# Nanobody mutations against a putative pterin-4-alpha-carbinolamine dehydratase

The target was a putative pterin-4-alpha-carbinolamine dehydratase: MAKLSEPEILERMATAKGWEREGDMLIRSWQFPSFRRALEFVNQVAAVAEKYDHHPDIILSYRQVRLELSTHSDGGLTPTDFSFASEINVLPTDR

The starting nanobody, numbered sequentially like the target, was: EVQLVESGGGVVQPGGSLRLSCAASGFTGIPLFEYWYRQAAGIERELIASIDKGGTTYYADSVKGRFTISRDNSENTMYLQMNSLRAEDTGLYYCVKLAGAKDLRKPGRVTIHWGQGTLVTVSS

Co-folded model of the target and the binder:
Amino acid sequence: MAKLSEPEILERMATAKGWEREGDMLIRSWQFPSFRRALEFVNQVAAVAEKYDHHPDIILSYRQVRLELSTHSDGGLTPTDFSFASEINVLPTDR
Amino acid sequence: EVQLVESGGGVVQPGGSLRLSCAASGFTGIPLFEYWYRQAAGIERELIASIDKGGTTYYADSVKGRFTISRDNSENTMYLQMNSLRAEDTGLYYCVKLAGAKDLRKPGRVTIHWGQGTLVTVSS
């Protein structure tokens, strides 16, 4: 899939609830009630990454997880980044 | 440099047992999850077993009750005990580790490491 144009990104950001854009990345962080819950989330993210052959940067600090999505090979955001964000949004987090 | 080396694969008759080992070296982070995947010819890789940092395990239905994942932290080695082997268990078996930074109080990247695989053949 090709790199999205700026108008396309703006349009898709409306559907990427909870995600923020920072340059060529989509970024979202979660705070979990326990380390075990954060680990479960990281494991689920890794499974989604293997399923789509699309791997975000996962940043872990005990109960906090930050994801950074981009398609580095295309030099920016692609439809795959937004599809990935949608898959992550439906994972059970309980906040 | 992190290296994962599987061993213990081989040829075994149906009903037999094998024990796979995954030795890690050059590891600088904390293992968060450790996995065994297998790949039969012409099929995508299948997650068959995992163990998390706290020792909680998961098994695919196809191996549940027959395979046991375990870990020896003093030897930095993970194992897969495979009992009651079937022809359907034939495939290339990979160990995989998901690691976090050494100090989890600070933000750190989570990394994924794969071994090269060890071949298991179950045939009469």

All structures, and every call on whether a mutation helped, hurt or preserved binding, were computed rather than measured.

Round 1. Phenylalanine in place of the binder's Leu98 seemed to diminish predicted affinity sharply. This CDR3 leucine had only grazed Val42 and Ala46 on the target's helical face, and the mutant could not be placed reliably. There may have been too little room for an aromatic ring. The starting design remained the running best.

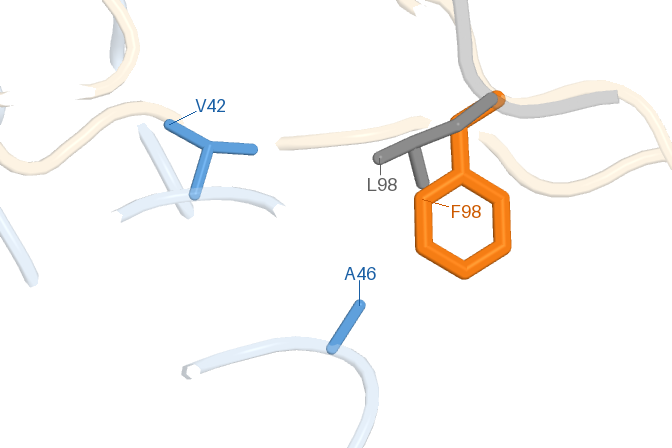
Phenylalanine (orange) in place of Leu98 (gray), overlaid on the earlier pose, with target Val42 and Ala46 in blue. The close-ups each come from a single predicted structure, whose polar contacts are dashed; the text goes by what most predictions agree on, which may be fewer bonds.

Round 2. The thing to know about alanine in place of Val110 is that it greatly weakened the modelled interaction. The CDR3 valine had rested against target Val42, Ile58 and Leu60, with a backbone hydrogen bond to Ile58. The mutant had no dependable pose, perhaps because a methyl group was too small to cover that hydrophobic patch. Valine stayed.

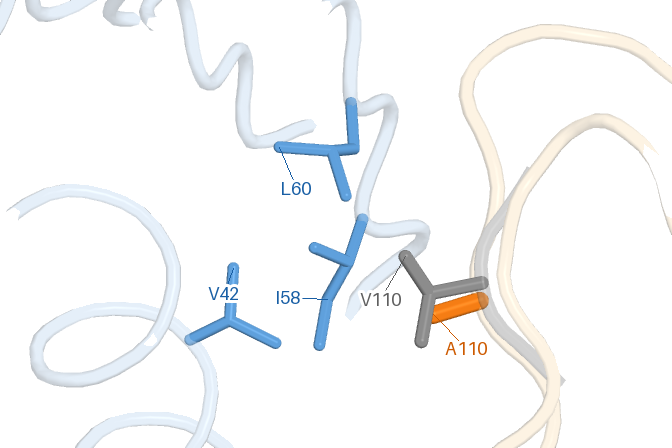
Alanine in place of Val110, overlaid on the earlier pose, with target Val42, Ile58 and Leu60.

Round 3. Per the model, isoleucine in place of Leu104 probably lowered affinity a great deal. This CDR3 leucine had leaned on target Phe35 while its backbone hydrogen-bonded to that of Tyr62. No convincing complex emerged with isoleucine, so it was dropped. The two side chains are similarly hydrophobic, which suggested that shape mattered here.

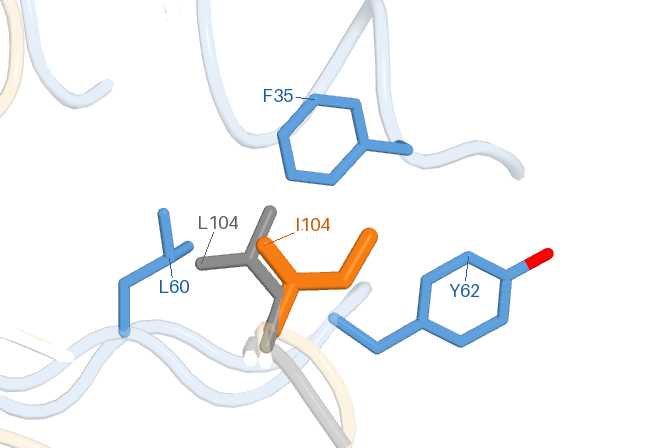
Isoleucine in place of Leu104, with target Phe35, Leu60 and Tyr62.

Round 4. Phenylalanine in place of Val110 was flagged for a possible large loss of predicted affinity. Valine's fit against target Val42, Ile58 and Leu60 gave way to an uncertain pose, and the mutation was discarded. Taken with the alanine result, this pointed to a site suited to a medium-sized side chain.

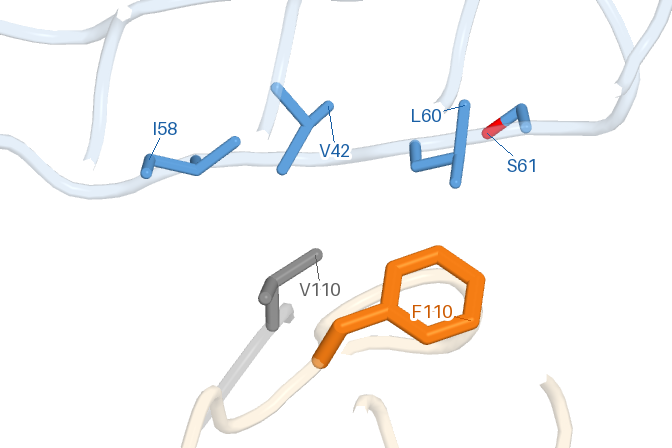
Phenylalanine in place of Val110, with target Val42, Ile58, Leu60 and Ser61.

Round 5. Per the model, glutamate in place of Lys106 probably impaired recognition of the target severely. The CDR3 lysine had merely brushed target Leu60 and Ser61, yet the mutant's placement was unreliable. Such light contacts did not explain the loss, though reversing the charge may have contributed. Lysine was retained.

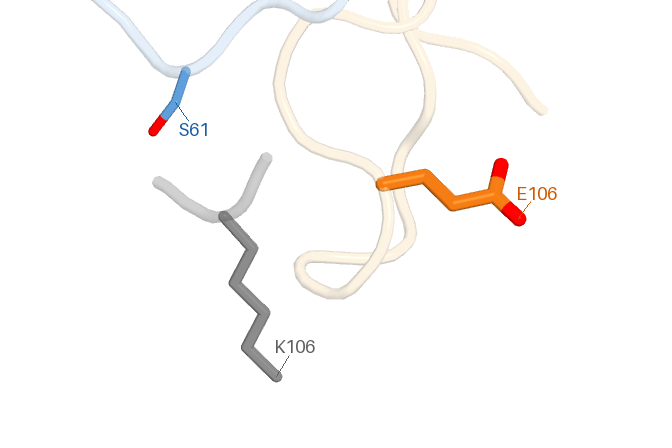
Glutamate in place of Lys106, overlaid on the earlier pose, with target Ser61.

Round 6. Leucine in place of Gly108 seemed to hurt predicted binding badly. This CDR3 glycine had formed a backbone-to-backbone hydrogen bond with Leu60, in a strand of the target. The mutant yielded no trustworthy complex and was set aside. Having no side chain may have been what let glycine approach the strand so closely.

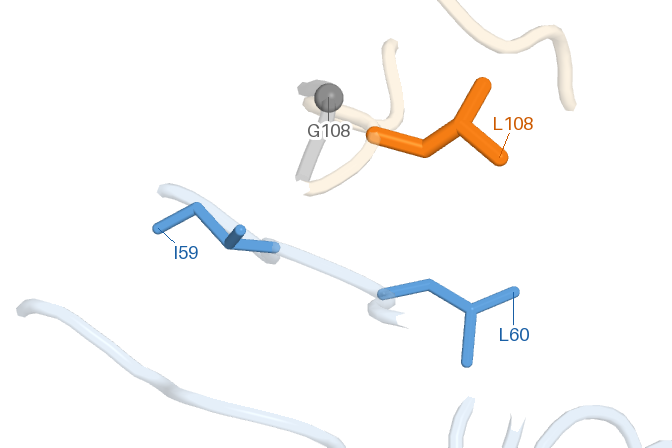
Leucine in place of Gly108, with target Ile59 and Leu60.

Round 7. Proline in place of Leu104 appeared to diminish computed affinity steeply. The pose was too uncertain to show what became of leucine's contacts with target Phe35 and Tyr62. Proline has a shorter reach and constrains the backbone, and either could have unsettled the loop. The running best was unchanged.

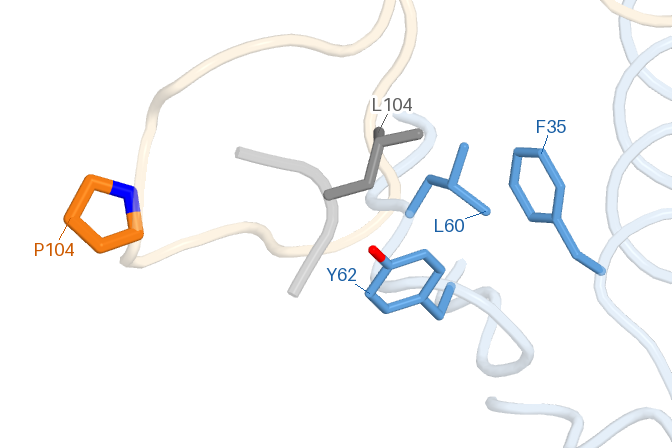
Proline in place of Leu104, overlaid on the earlier pose, with target Phe35, Leu60 and Tyr62.

Round 8. Valine in place of Gly108 greatly weakened the predicted interaction with the target. As with leucine, no reliable pose replaced the one in which glycine bonded to target Leu60. Glycine stayed, and the paired results suggested that this position needed either its small size or its unusual backbone freedom.

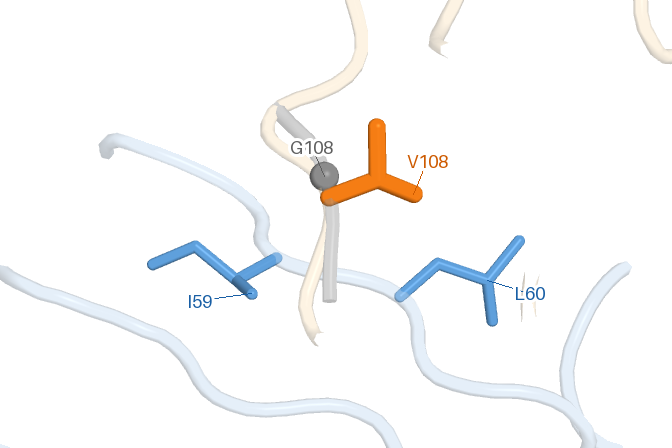
Valine in place of Gly108, with target Ile59 and Leu60.

Round 9. According to the model, glycine in place of Lys106 probably lowered affinity, though less drastically than glutamate had. Lysine's glancing contacts with target Leu60 and Ser61 offered little explanation, and the mutant could not be positioned with confidence. Glycine may have made the loop too loose. The starting design was still the running best.

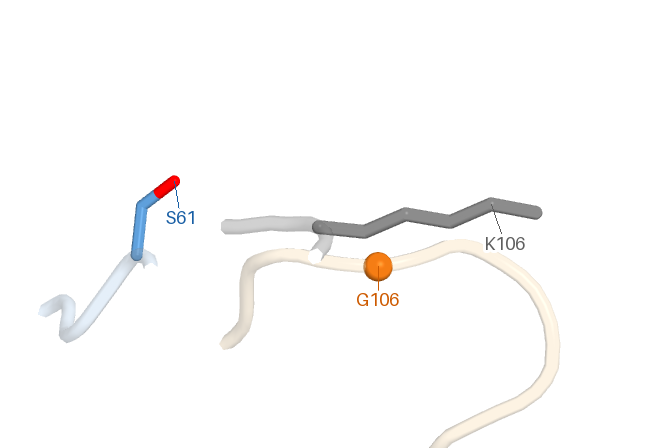
Glycine in place of Lys106, with target Ser61.

Round 10. Proline in place of Ala101 was flagged for a possible gain in predicted affinity. The CDR3 alanine had made no consistent contact, whereas proline settled against target Leu60, and the binder's Leu104 now reached that residue too. Better cover of this hydrophobic side chain, perhaps helped by a stiffer loop, was a plausible cause. This variant became the running best.

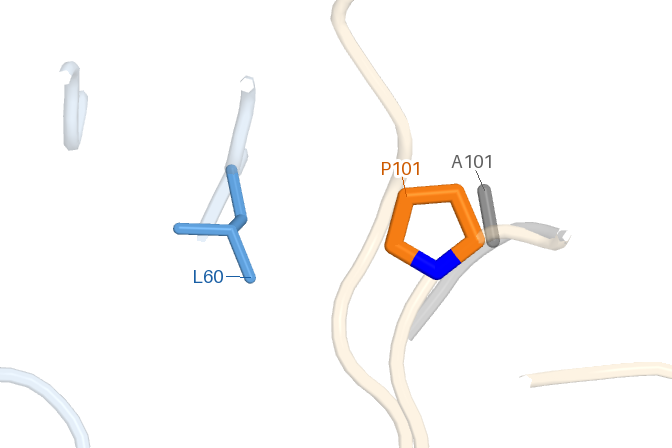
Proline in place of Ala101, with target Leu60.

Round 11. Per the model, aspartate in place of Thr56 probably left recognition of the target intact. The CDR2 threonine had lacked a steady partner, and aspartate formed a salt bridge with target Arg36. The cost of drawing charged groups away from water may have cancelled the attraction. The mutation was not carried forward.

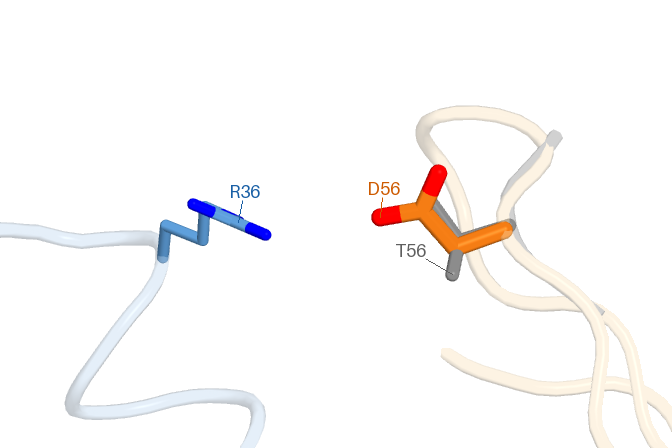
Aspartate in place of Thr56, with target Arg36.

Round 12. Isoleucine in place of Lys53 seemed to help predicted binding. This CDR2 lysine had lain against target Phe35 in the starting design but had no persistent contact in the running best. Isoleucine touched Phe35 and Leu39 only lightly, so the benefit may have come from removing a charge beside a hydrophobic surface. It joined Pro101 in the running best.

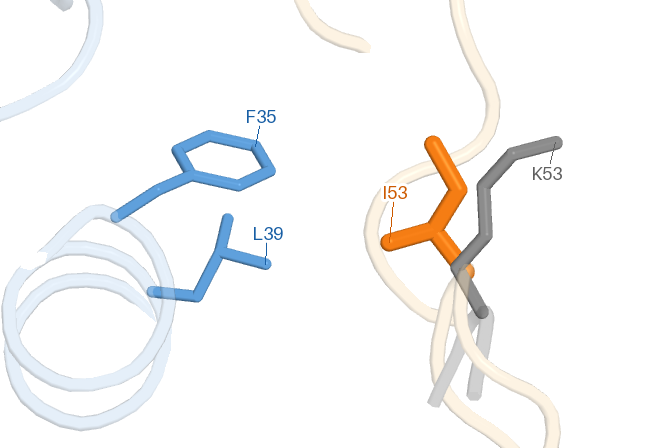
Isoleucine in place of Lys53, with target Phe35 and Leu39.

Round 13. Proline in place of Leu104, now made on the updated running best, seemed to diminish predicted affinity. By this stage leucine sat against target Phe35, Leu60 and Tyr62, with backbone hydrogen bonds to Ser61 and Tyr62. Proline kept only the Phe35 contact and the Tyr62 bond. A contact gained between binder Val110 and target Val42 apparently could not compensate, and leucine stayed.

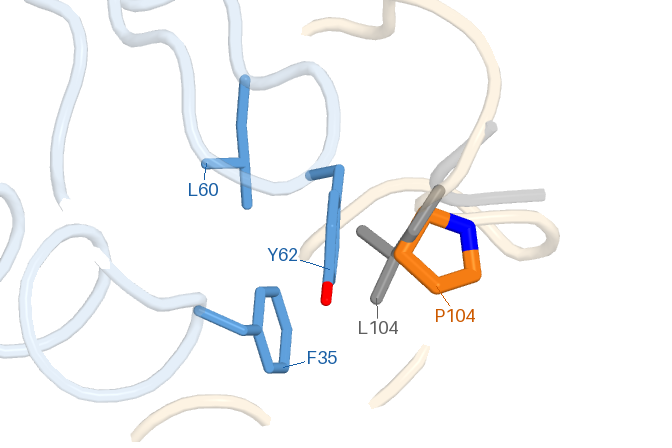
Proline in place of Leu104, with target Phe35, Leu60 and Tyr62.

Round 14. The thing to know about glutamine in place of Leu104 is that it weakened the modelled interaction. Glutamine preserved the contacts with target Phe35 and Tyr62 and added a hydrogen bond to the Tyr62 backbone, but lost the packing against Leu60 and the bond to Ser61. A polar amide seemed a poor substitute in these hydrophobic surroundings, and it was not kept.

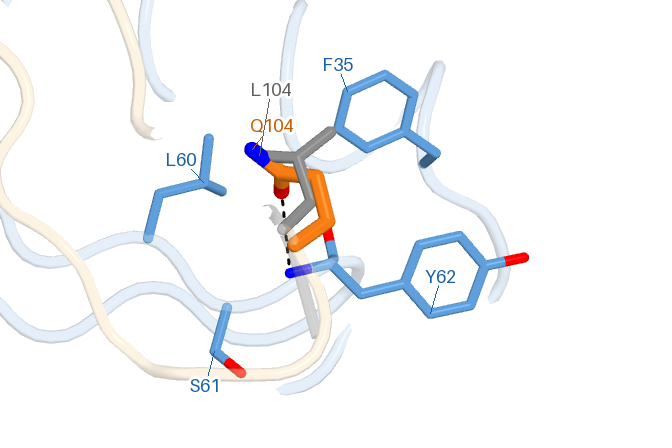
Glutamine in place of Leu104, with target Phe35, Leu60, Ser61 and Tyr62.

Round 15. Per the model, glycine in place of Pro107 probably did not alter affinity. The CDR3 proline had rested on target Ser61, while glycine just skimmed Leu60 and Ser61. Neither the ring's contact nor its rigidity appeared essential, but with nothing gained, the running best kept proline.

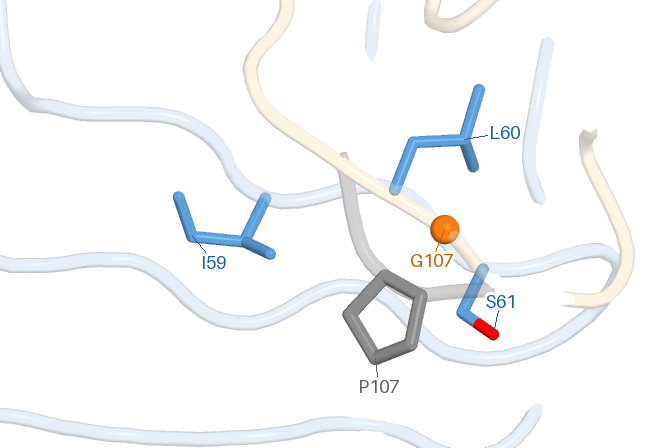
Glycine in place of Pro107, with target Ile59, Leu60 and Ser61.

Round 16. Leucine in place of Pro107 drew a flag for a possible loss of computed affinity. It reached beyond proline's partner, target Ser61, to Ile59, Leu60 and Gln64 as well. The wider contact did not explain the decline, although accommodating the bulk might have strained the neighbouring backbone pairing. The mutation was dropped.

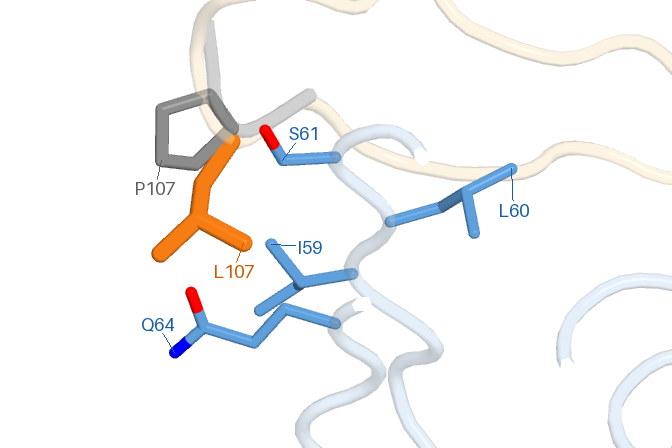
Leucine in place of Pro107, with target Ile59, Leu60, Ser61 and Gln64.

Round 17. In the model, arginine in place of Lys106 probably left recognition intact. Both side chains only brushed target Leu60 and Ser61. Given the glutamate and glycine results, a long, positively charged residue seemed to suit this position. The running best kept lysine.

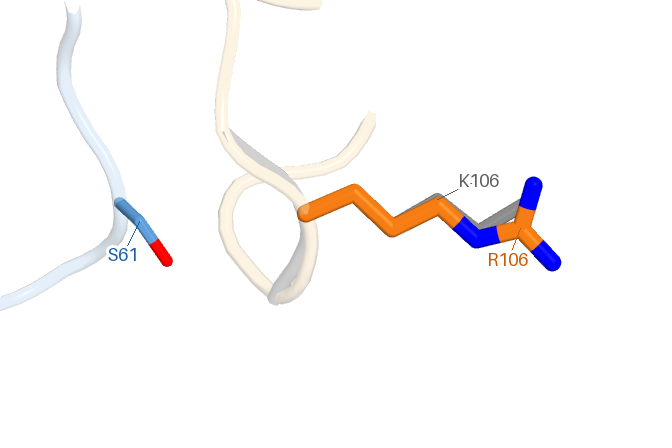
Arginine in place of Lys106, with target Ser61.

Round 18. Proline in place of Ile53 seemed to hurt predicted binding severely. Isoleucine's light touch on target Phe35 and Leu39 became firmer packing against Leu39 alone, and binder Tyr35 gained packing against target Asn43. These contacts did not account for so large a loss; proline may have suited the CDR2 backbone poorly. Isoleucine stayed.

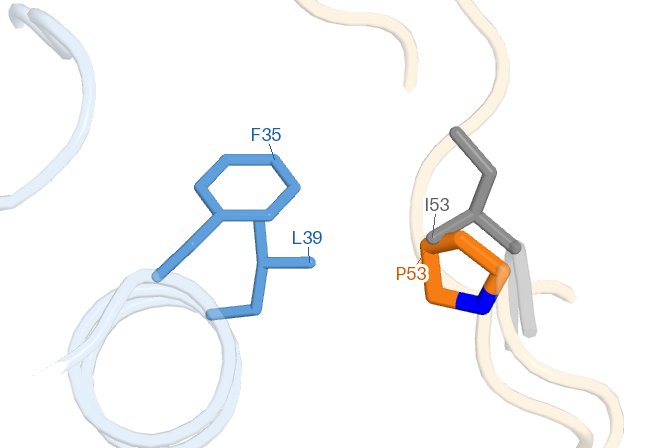
Proline in place of Ile53, with target Phe35 and Leu39.

Round 19. Phenylalanine in place of Gly54 seemed to enhance predicted affinity. The CDR2 glycine had made no lasting contact, whereas the new ring lay against Phe35, Arg36 and Leu39 on the target's helical face. Covering that surface apparently outweighed the loss of the backbone hydrogen bond between binder Leu104 and target Ser61. The mutation was kept.

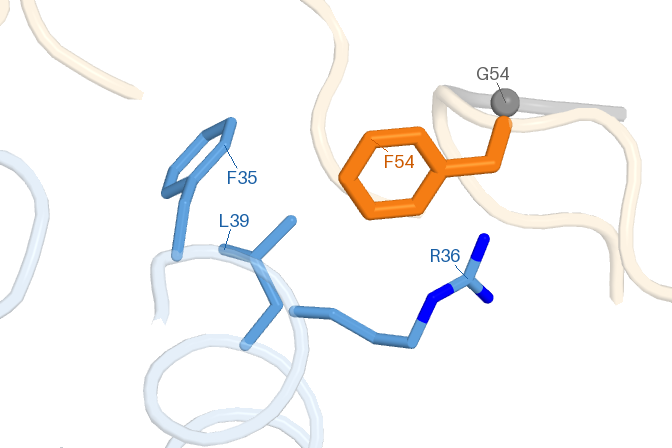
Phenylalanine in place of Gly54, with target Phe35, Arg36 and Leu39.

The best design overall carried Ile53, Phe54 and Pro101. It had a confidently modelled interface and was predicted to be far better than the start: EVQLVESGGGVVQPGGSLRLSCAASGFTGIPLFEYWYRQAAGIERELIASIDIFGTTYYADSVKGRFTISRDNSENTMYLQMNSLRAEDTGLYYCVKLAGPKDLRKPGRVTIHWGQGTLVTVSS

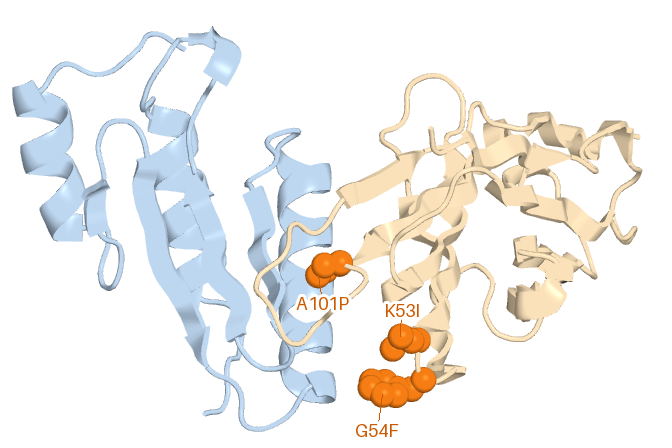
The final complex, with the target in pale blue, the binder in pale orange and the side chains that differ from the start as orange spheres.

Against this target, the predictions favored a binder that paired with the strand around Ile58 and Leu60 and covered the nearby hydrophobic surface. Binder Leu104, Gly108 and Val110 made the backbone bonds, to target Tyr62, Leu60 and Ile58 respectively. The preferred side chains were leucine at 104, none at 108 and a medium hydrophobic one at 110, with proline at 101 adding cover for target Leu60. In CDR2, the predictions favored an aliphatic residue at 53 and an aromatic ring at 54, facing target Phe35 and Leu39.

Around that core, binder Leu32, Phe33 and Tyr35 met the target near Leu39 and Asn43, Arg109 paired with target Asp57, and Arg45 and Trp114 contacted target Glu50, though none of these was varied. The predictions argued against bulk at binder positions 98, 107 and 108, a much larger or smaller residue at 110, proline at 53 or 104, and losing the positive charge at 106. Mutations that added polar bonds at 56 and 104 brought no predicted gain, while every mutation that was kept put a nonpolar side chain beside a hydrophobic part of the target.